Minibinder design against a bacterial HPt domain-containing protein

Target, HPt domain-containing protein: MIMPGLDSVPAECRGVDFDKAALRLPAKVGALFLAAGEQRLRELDQAMAAGNAAAVMDAAHSLASLTGLLPVQALASYAREIYAAGEQGDLPSGGHAHERLSLVLGWIFEKLRSMGYEANAQ

Starting binder: MKLIDVIREYIRTGDREKLEEDLKGFPGFVRELTDQFLNEAKKKGYSPKELIKIFEVVEEALLILARR

Folding the sequences together gives this model.
Amino acid sequence: MIMPGLDSVPAECRGVDFDKAALRLPAKVGALFLAAGEQRLRELDQAMAAGNAAAVMDAAHSLASLTGLLPVQALASYAREIYAAGEQGDLPSGGHAHERLSLVLGWIFEKLRSMGYEANAQ
Amino acid sequence: MKLIDVIREYIRTGDREKLEEDLKGFPGFVRELTDQFLNEAKKKGYSPKELIKIFEVVEEALLILARR
Repeated sequence: MIMPGLDSVPAECRGVDFDKAALRLPAKVGALFLAAGEQRLRELDQAMAAGNAAAVMDAAHSLASLTGLLPVQALASYAREIYAAGEQGDLPSGGHAHERLSLVLGWIFEKLRSMGYEANAQ
Repeated sequence: MKLIDVIREYIRTGDREKLEEDLKGFPGFVRELTDQFLNEAKKKGYSPKELIKIFEVVEEALLILARR
């Protein structure tokens, strides 16, 4: 019997063992990732909506770096696509990558919280 | 001087005294956090590549949060 939650899992995360990955992630690193990652995603969303290419590039660069901790290869690729869209002055060309990045990261943030990680701003 | 550069040097050389000296150029909470992560890495058997990824993220996260 296939587990009920598999279909709600983003395609980019299928087959990823987040419980194992979380056990290797120090608690303070997970907290820093949540706090910084959520802040930069909000900033990316705002920059995309405002058409601010420089801000898009800055946020996307940070998200490419932050997602290096995660065993989800597509995230860094999406962030680089968004960065390239900002670099080219053609933000719509990064719209799909932005939509996927936001959806997948949002799911991951909630997954990590469900596993006990807290966004600790200290 | 960037924290990741200090960590890369330490990974390359194993020189704990150089690490301690270099960390004096950082705020106390950065030094404490670095010590905690290095101790955890030893306990969990992190590879050099895993340590580099962790410290790249730690440095980026600290920069982001300091702007709040």

Every structure and outcome here comes from computation, with nothing measured in the lab.

Round 1 tries E40P, and predicted affinity is essentially unaltered from the parent sequence, the best design so far. Binder Glu40, in helix 3, rests against target Pro26, whereas proline finds no steady partner. The hydrogen bond from binder Gln36 to target Lys28 also disappears, so neither contact seems essential in this design. The swap is not kept.

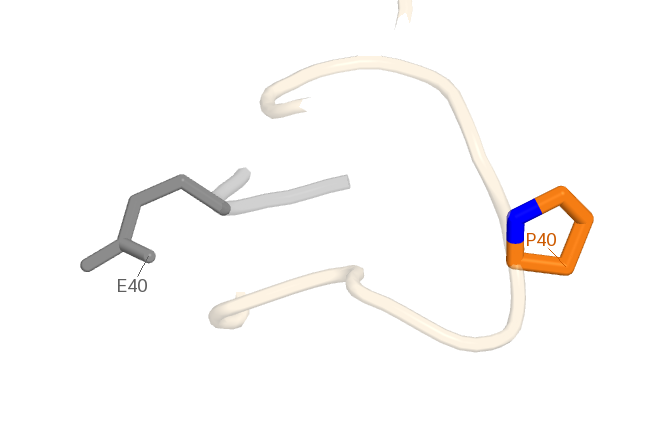
E40P, with the old binder overlaid on the new pose, the old side chain gray and the new one orange; target residues, blue in close-ups, are too distant to appear. These views use one predicted model apiece and draw its polar contacts as dashes; the text counts only contacts that most of the models share.

After K44M in round 2, predicted affinity stands about level with that of the parent sequence. Binder Lys44, in helix 3, hydrogen bonds to the backbone of target Leu23 and, through its own backbone, to target Arg24. Methionine gives up the first bond, keeps the second and lies against Arg24, apparently an even trade. Lys44 stays for now.

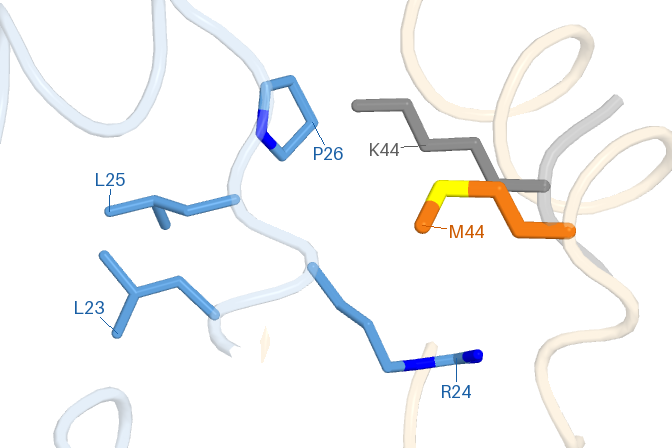
K44M beside target Leu23, Arg24, Leu25 and Pro26.

In round 3, A61L is predicted to weaken binding greatly. Binder Ala61, in helix 4, sits against target Leu32, and with leucine no reliable complex emerges. The likely reason is that the helix lies too close to the target here to admit more than a small side chain. Alanine is retained.

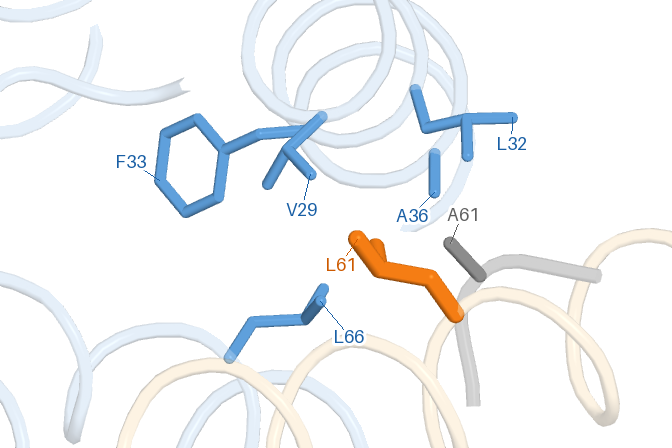
A61L among target Val29, Leu32, Phe33, Ala36 and Leu66.

The I54R swap of round 4 sharply decreases the binder's modelled affinity. Binder Ile54, in helix 4, touches target Val29, while the arginine variant cannot be placed with confidence. A long, charged side chain is probably hard to accommodate on this nonpolar patch, and the swap is dropped.

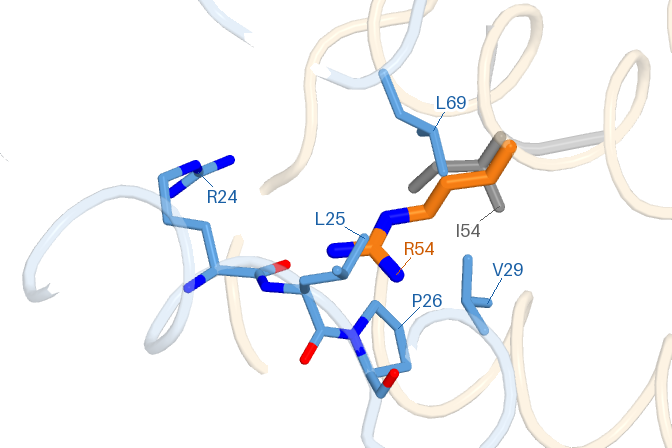
I54R overlaid on the earlier pose, with target Arg24, Leu25, Pro26, Val29 and Leu69.

For F37V in round 5, predicted affinity is improved. Binder Phe37, in helix 3, spans target Pro26, Lys28 and Val29. Valine reaches only Pro26, and binder Gln36 loses its hydrogen bond to Lys28. These losses do not explain the gain, though a smaller nonpolar group may let the helix settle more comfortably. F37V enters the parent sequence.

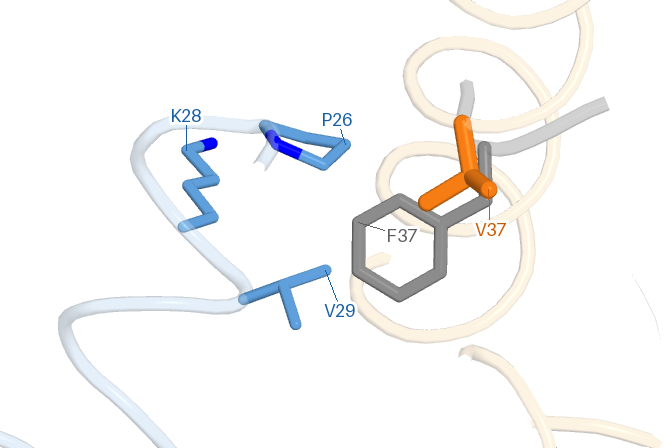
F37V next to target Pro26, Lys28 and Val29.

After Q36D+E40W+G45E+E60F in round 6, predicted affinity falls below that of the parent sequence. Binder Asp36 turns a simple contact with target Lys28 into a salt bridge, and binder Trp40 adds target Leu25 to its contact with Pro26. Binder loop position 45 only grazes target Arg24 either way. In helix 4, Phe60 lies on target Ser62 and Ser65 but lacks Glu60's hydrogen bond to Ser62 and its contact with target Leu66, which binder Val57 also leaves. Those losses may outweigh the new salt bridge, but no one swap can be blamed. All are discarded.

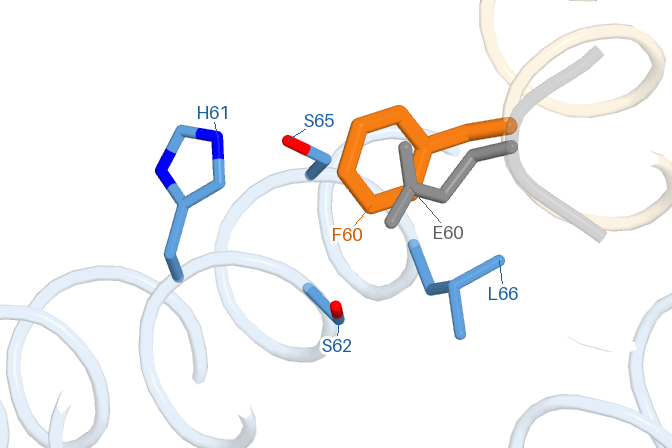
E60F with target His61, Ser62, Ser65 and Leu66.

In round 7, L65K is expected to weaken binding. Binder Leu65, in helix 4, covers target Ala35 and Ala36. Lysine leaves both and just brushes target Asn120, while binder Ile64 loses touch with target Leu66. The two alanines offer no partner for a charge and presumably prefer a hydrophobic cover, so leucine remains.

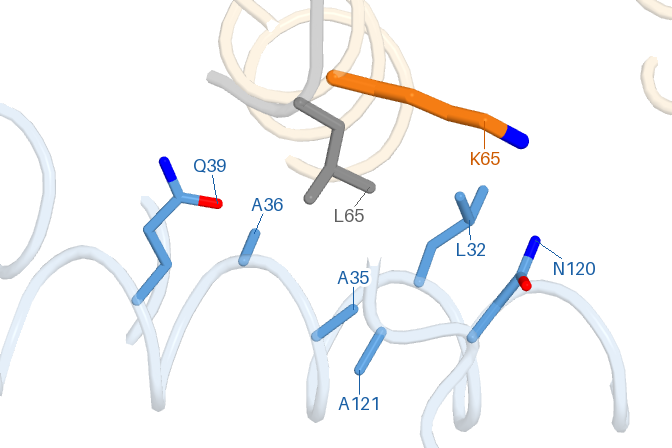
L65K with target Leu32, Ala35, Ala36, Gln39, Asn120 and Ala121.

The K44L swap of round 8 increases the binder's predicted affinity. Like methionine, leucine gives up the bond to target Leu23, keeps its backbone bond to target Arg24 and lies against that residue, but it also reaches target Pro26. Binder Val37 now meets target Val29 as binder Val58 leaves it, and binder Glu40 gains a hydrogen bond to the backbone of target Ala27. The branched side chain may fit this target loop better, although methionine was tried in an earlier parent sequence. K44L is carried forward.

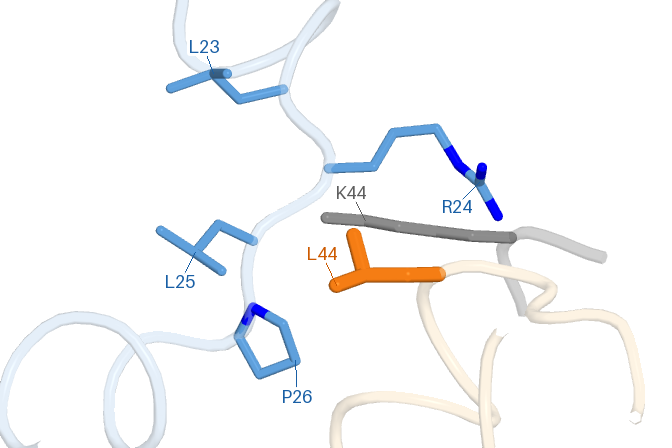
K44L beside target Leu23, Arg24, Leu25 and Pro26.

For R31Q+Y46V+I54H+I64V in round 9, predicted affinity is greatly improved. Binder position 31, in helix 3, has no steady target contact before or after. In the binder's loop, Val46 still touches target Arg24 but lacks Tyr46's bond to its backbone and contact with target Pro26. Binder His54 keeps target Val29 and trades target Leu69 for Leu25 and Pro26, while binder Val64 holds target Ala36 and Arg40 and releases Leu66.

Elsewhere, binder Val57 gains target Phe33, binder Gln36 eases away from target Lys28, and binder Leu44 loses its backbone bond to Arg24. Shrinking position 46 may give the compact, probably neutral histidine ring room against the target loop, but the credit cannot be divided among the swaps. All four join the parent sequence.

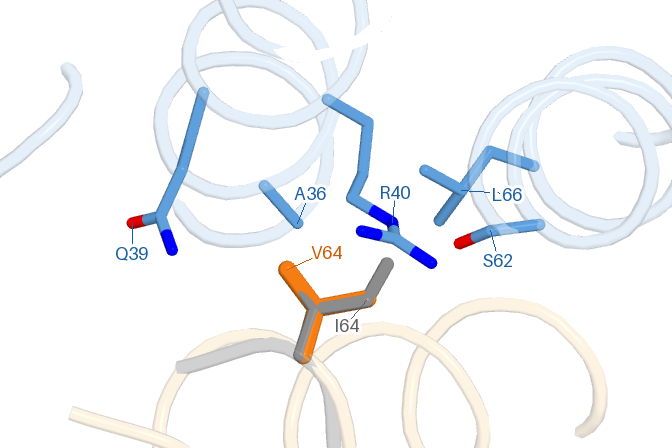
I64V with target Ala36, Gln39, Arg40, Ser62 and Leu66.

After R67D in round 10, predicted affinity stands far below that of the parent sequence. Binder Arg67, just past helix 4, forms a salt bridge with target Asp58 despite lying near the like-charged target Arg40. Aspartate makes no steady contact, and binder His54 loses target Leu25. The bridge seems to matter more than relief from repulsion by Arg40, and the swap is rejected.

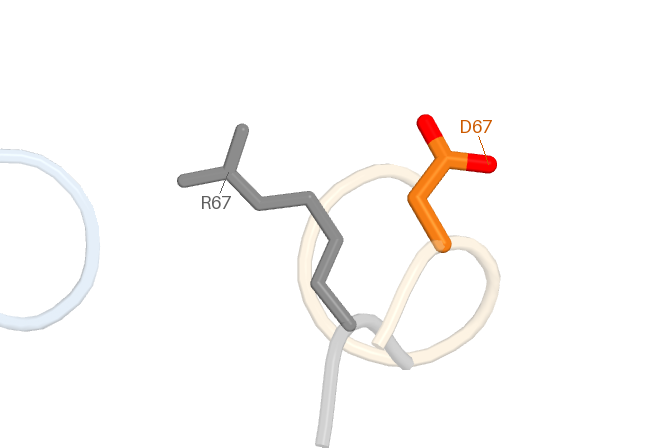
R67D, with the old binder overlaid on the new pose and no target residue near enough to show.

In round 11, R67V is predicted to weaken binding severely. Valine cannot replace binder Arg67's salt bridge to target Asp58, and the complex has no dependable model. Since valine is uncharged, the loss of arginine's reach and positive charge seems sufficient to do the harm. Arg67 is retained.

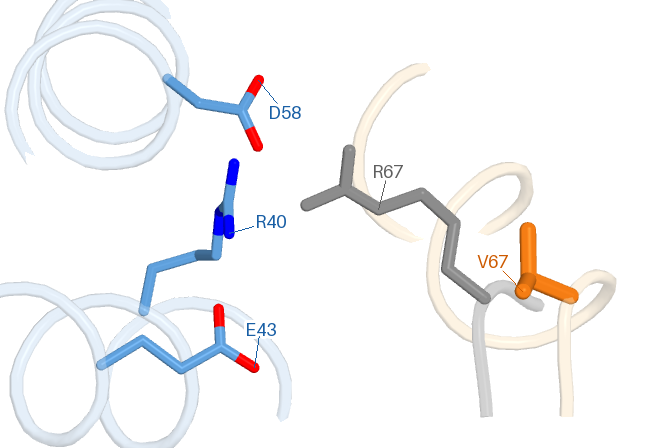
R67V overlaid on the earlier pose, with target Arg40, Glu43 and Asp58.

The E40W swap of round 12 sharply decreases the binder's computed affinity. Tryptophan keeps target Pro26 and adds target Arg24, but forfeits Glu40's hydrogen bond to the backbone of target Ala27. Binder Leu44 loses both Arg24 and Pro26, and binder Val37 loses target Val29. Binder Gln36 and Val58 regain target Lys28 and Val29 respectively, apparently too little to compensate. The large ring probably displaces its neighbors, which would fit proline being tolerated before the Ala27 bond had formed. Glu40 stays.

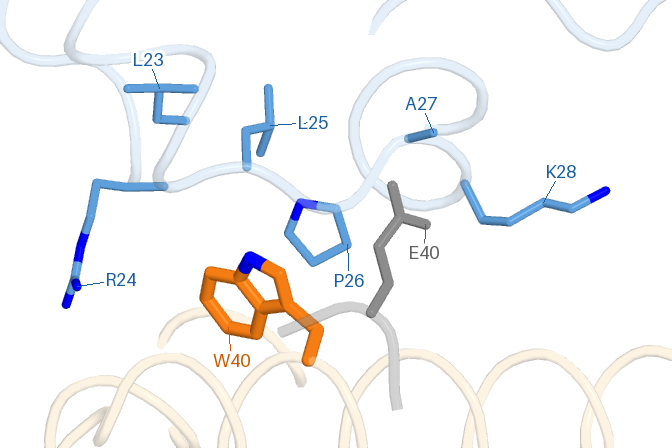
E40W along the target stretch from Leu23 to Lys28.

For T34V+L44R+V46F+H54F in round 13, predicted affinity is compromised. Binder position 34, in helix 3, has no steady target partner in either form. Binder Arg44 leaves target Pro26 and hydrogen bonds to the backbones of target Leu23 and Arg24. Binder Phe46 adds Pro26, and binder Phe54 adds target Leu69 to the histidine's contacts. Along helix 3, however, Leu33 loses target Leu32, Val37 loses target Val29, and Glu40 loses its bond to target Ala27. The added bulk may collectively push that helix out of place. None of the swaps is kept.

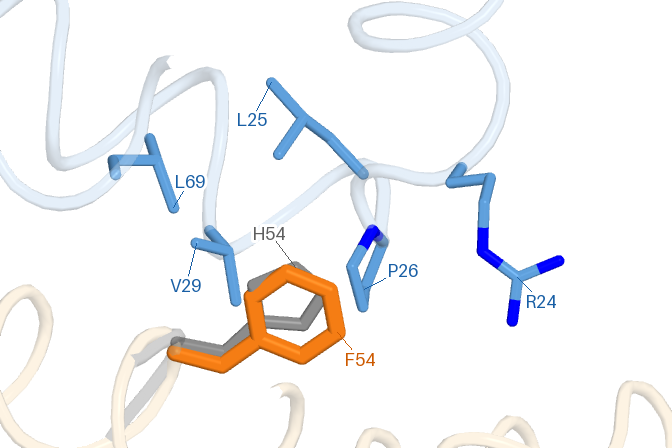
H54F with target Arg24, Leu25, Pro26, Val29 and Leu69.

After Q36S in round 14, predicted affinity drops far below that of the parent sequence. Binder Gln36 only skims target Lys28 by now, yet the serine variant yields no trustworthy pose. So faint a contact does not explain the drop; serine's lower tendency to form a helix is one possibility. Glutamine remains.

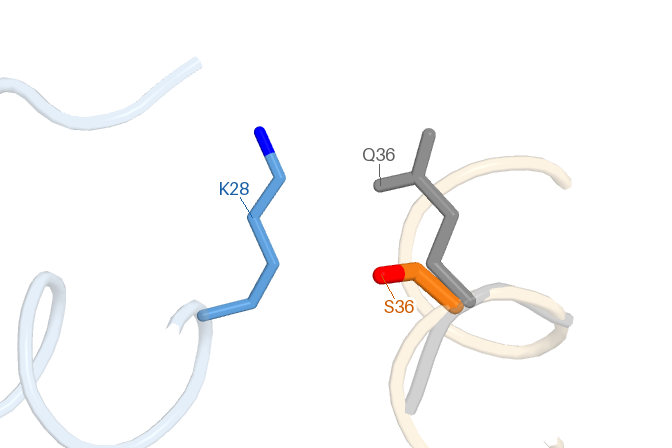
Q36S overlaid on the earlier pose, near target Lys28.

In round 15, R67E is expected to weaken binding greatly. Glutamate removes binder Arg67's salt bridge to target Asp58, and no convincing complex results. It could in principle pair with target Arg40, but, as with aspartate and valine, nothing appears to make up for the missing bridge. The swap is set aside.

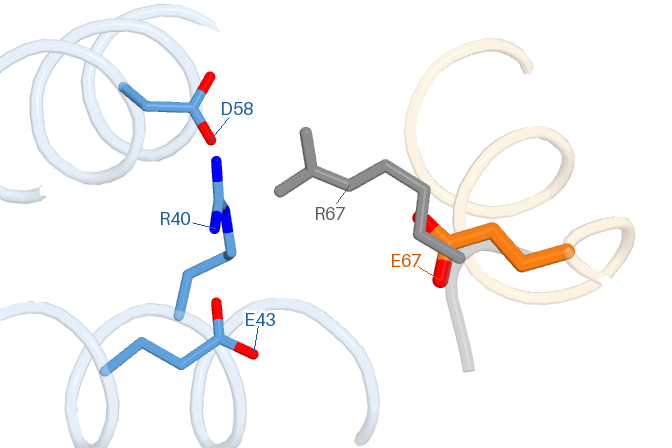
R67E overlaid on the earlier pose, with target Arg40, Glu43 and Asp58.

The E50R+V57L+V58Y+A61M combination of round 16 steeply decreases the binder's modelled affinity. All four lie in helix 4, and the pose shifts. Binder Arg50 loses Glu50's salt bridge to target Arg24, Leu57 loses Val57's hold on target Phe33, Leu66 and Leu69, and Tyr58 leaves target Leu32. Binder Met61 keeps Leu32 and adds target Ala36, but binder Val37 and Glu40 lose their target contacts. Crowding, as suspected for A61L, and charge reversal could both contribute. The parent sequence is unchanged.

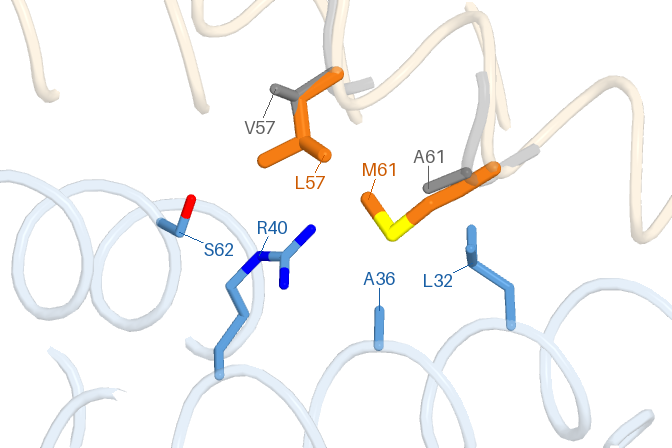
V57L and A61M, with the old binder overlaid on the new pose, near target Leu32, Ala36, Arg40 and Ser62.

For E40V+G45Y+H54S+V58F in round 17, predicted affinity is severely compromised. In the parent sequence, binder Glu40 bonds to target Ala27, Gly45 grazes target Arg24, His54 covers target Leu25, Pro26 and Val29, and Val58 meets target Leu32. The variant's placement is too uncertain to assign new contacts. A lost bond, a stiffer loop, a gap at 54 and crowding at 58 are all plausible, and the swaps are discarded together.

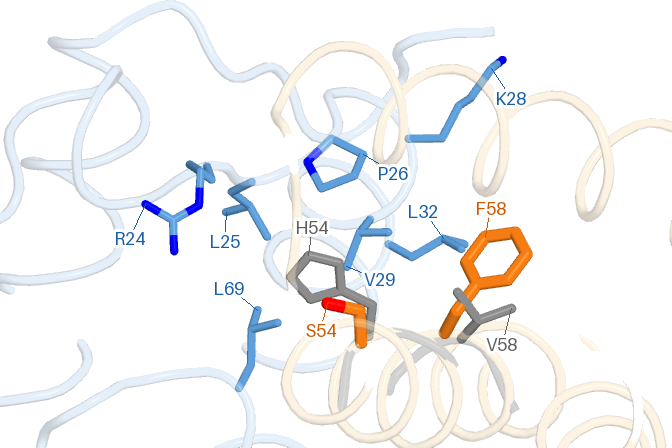
H54S and V58F overlaid on the earlier pose, with target residues including Leu25, Pro26, Val29 and Leu32.

The best design overall comes from round 9 and carries R31Q+F37V+K44L+Y46V+I54H+I64V. It has a confidently modelled interface and is predicted to bind far better than the starting binder.

Final binder: MKLIDVIREYIRTGDREKLEEDLKGFPGFVQELTDQVLNEAKKLGVSPKELIKHFEVVEEALLVLARR

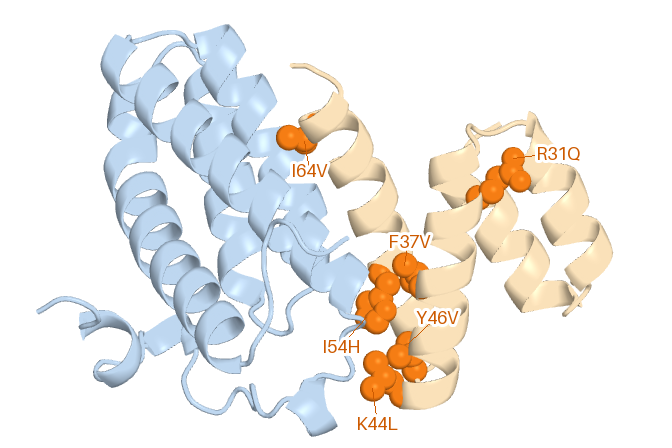
The final complex, with the target pale blue, the binder pale orange and side chains that differ from the start as orange spheres.

For this target, the predictions favor a close-fitting, mostly nonpolar face on binder helices 3 and 4. Against the target's Arg24 to Val29 stretch, they favor valine at binder position 37 and leucine at 44, with Val46 and His54 supported only as part of a group. Binder Leu33, Val57, Val58, Ala61, Val64 and Leu65 cover the target's helical surface around Leu32, Phe33, Ala35, Ala36, Leu66 and Leu69. The evidence there is clearest for keeping 61 small and 65 hydrophobic.

Among polar contacts, the predictions most strongly favor binder Arg67 paired with target Asp58. Binder Glu40 bonding to the target's Ala27 backbone also looks worth keeping, as does binder Gln36, for unclear reasons. Binder Glu50 with target Arg24 and binder Glu60 with target Ser62 persist, but neither was changed alone. The predictions argue against arginine at binder position 54, lysine at 65, serine at 36, acidic or small nonpolar residues at 67, and bulk at 40 or 61, where a larger side chain seems to cost more than it adds.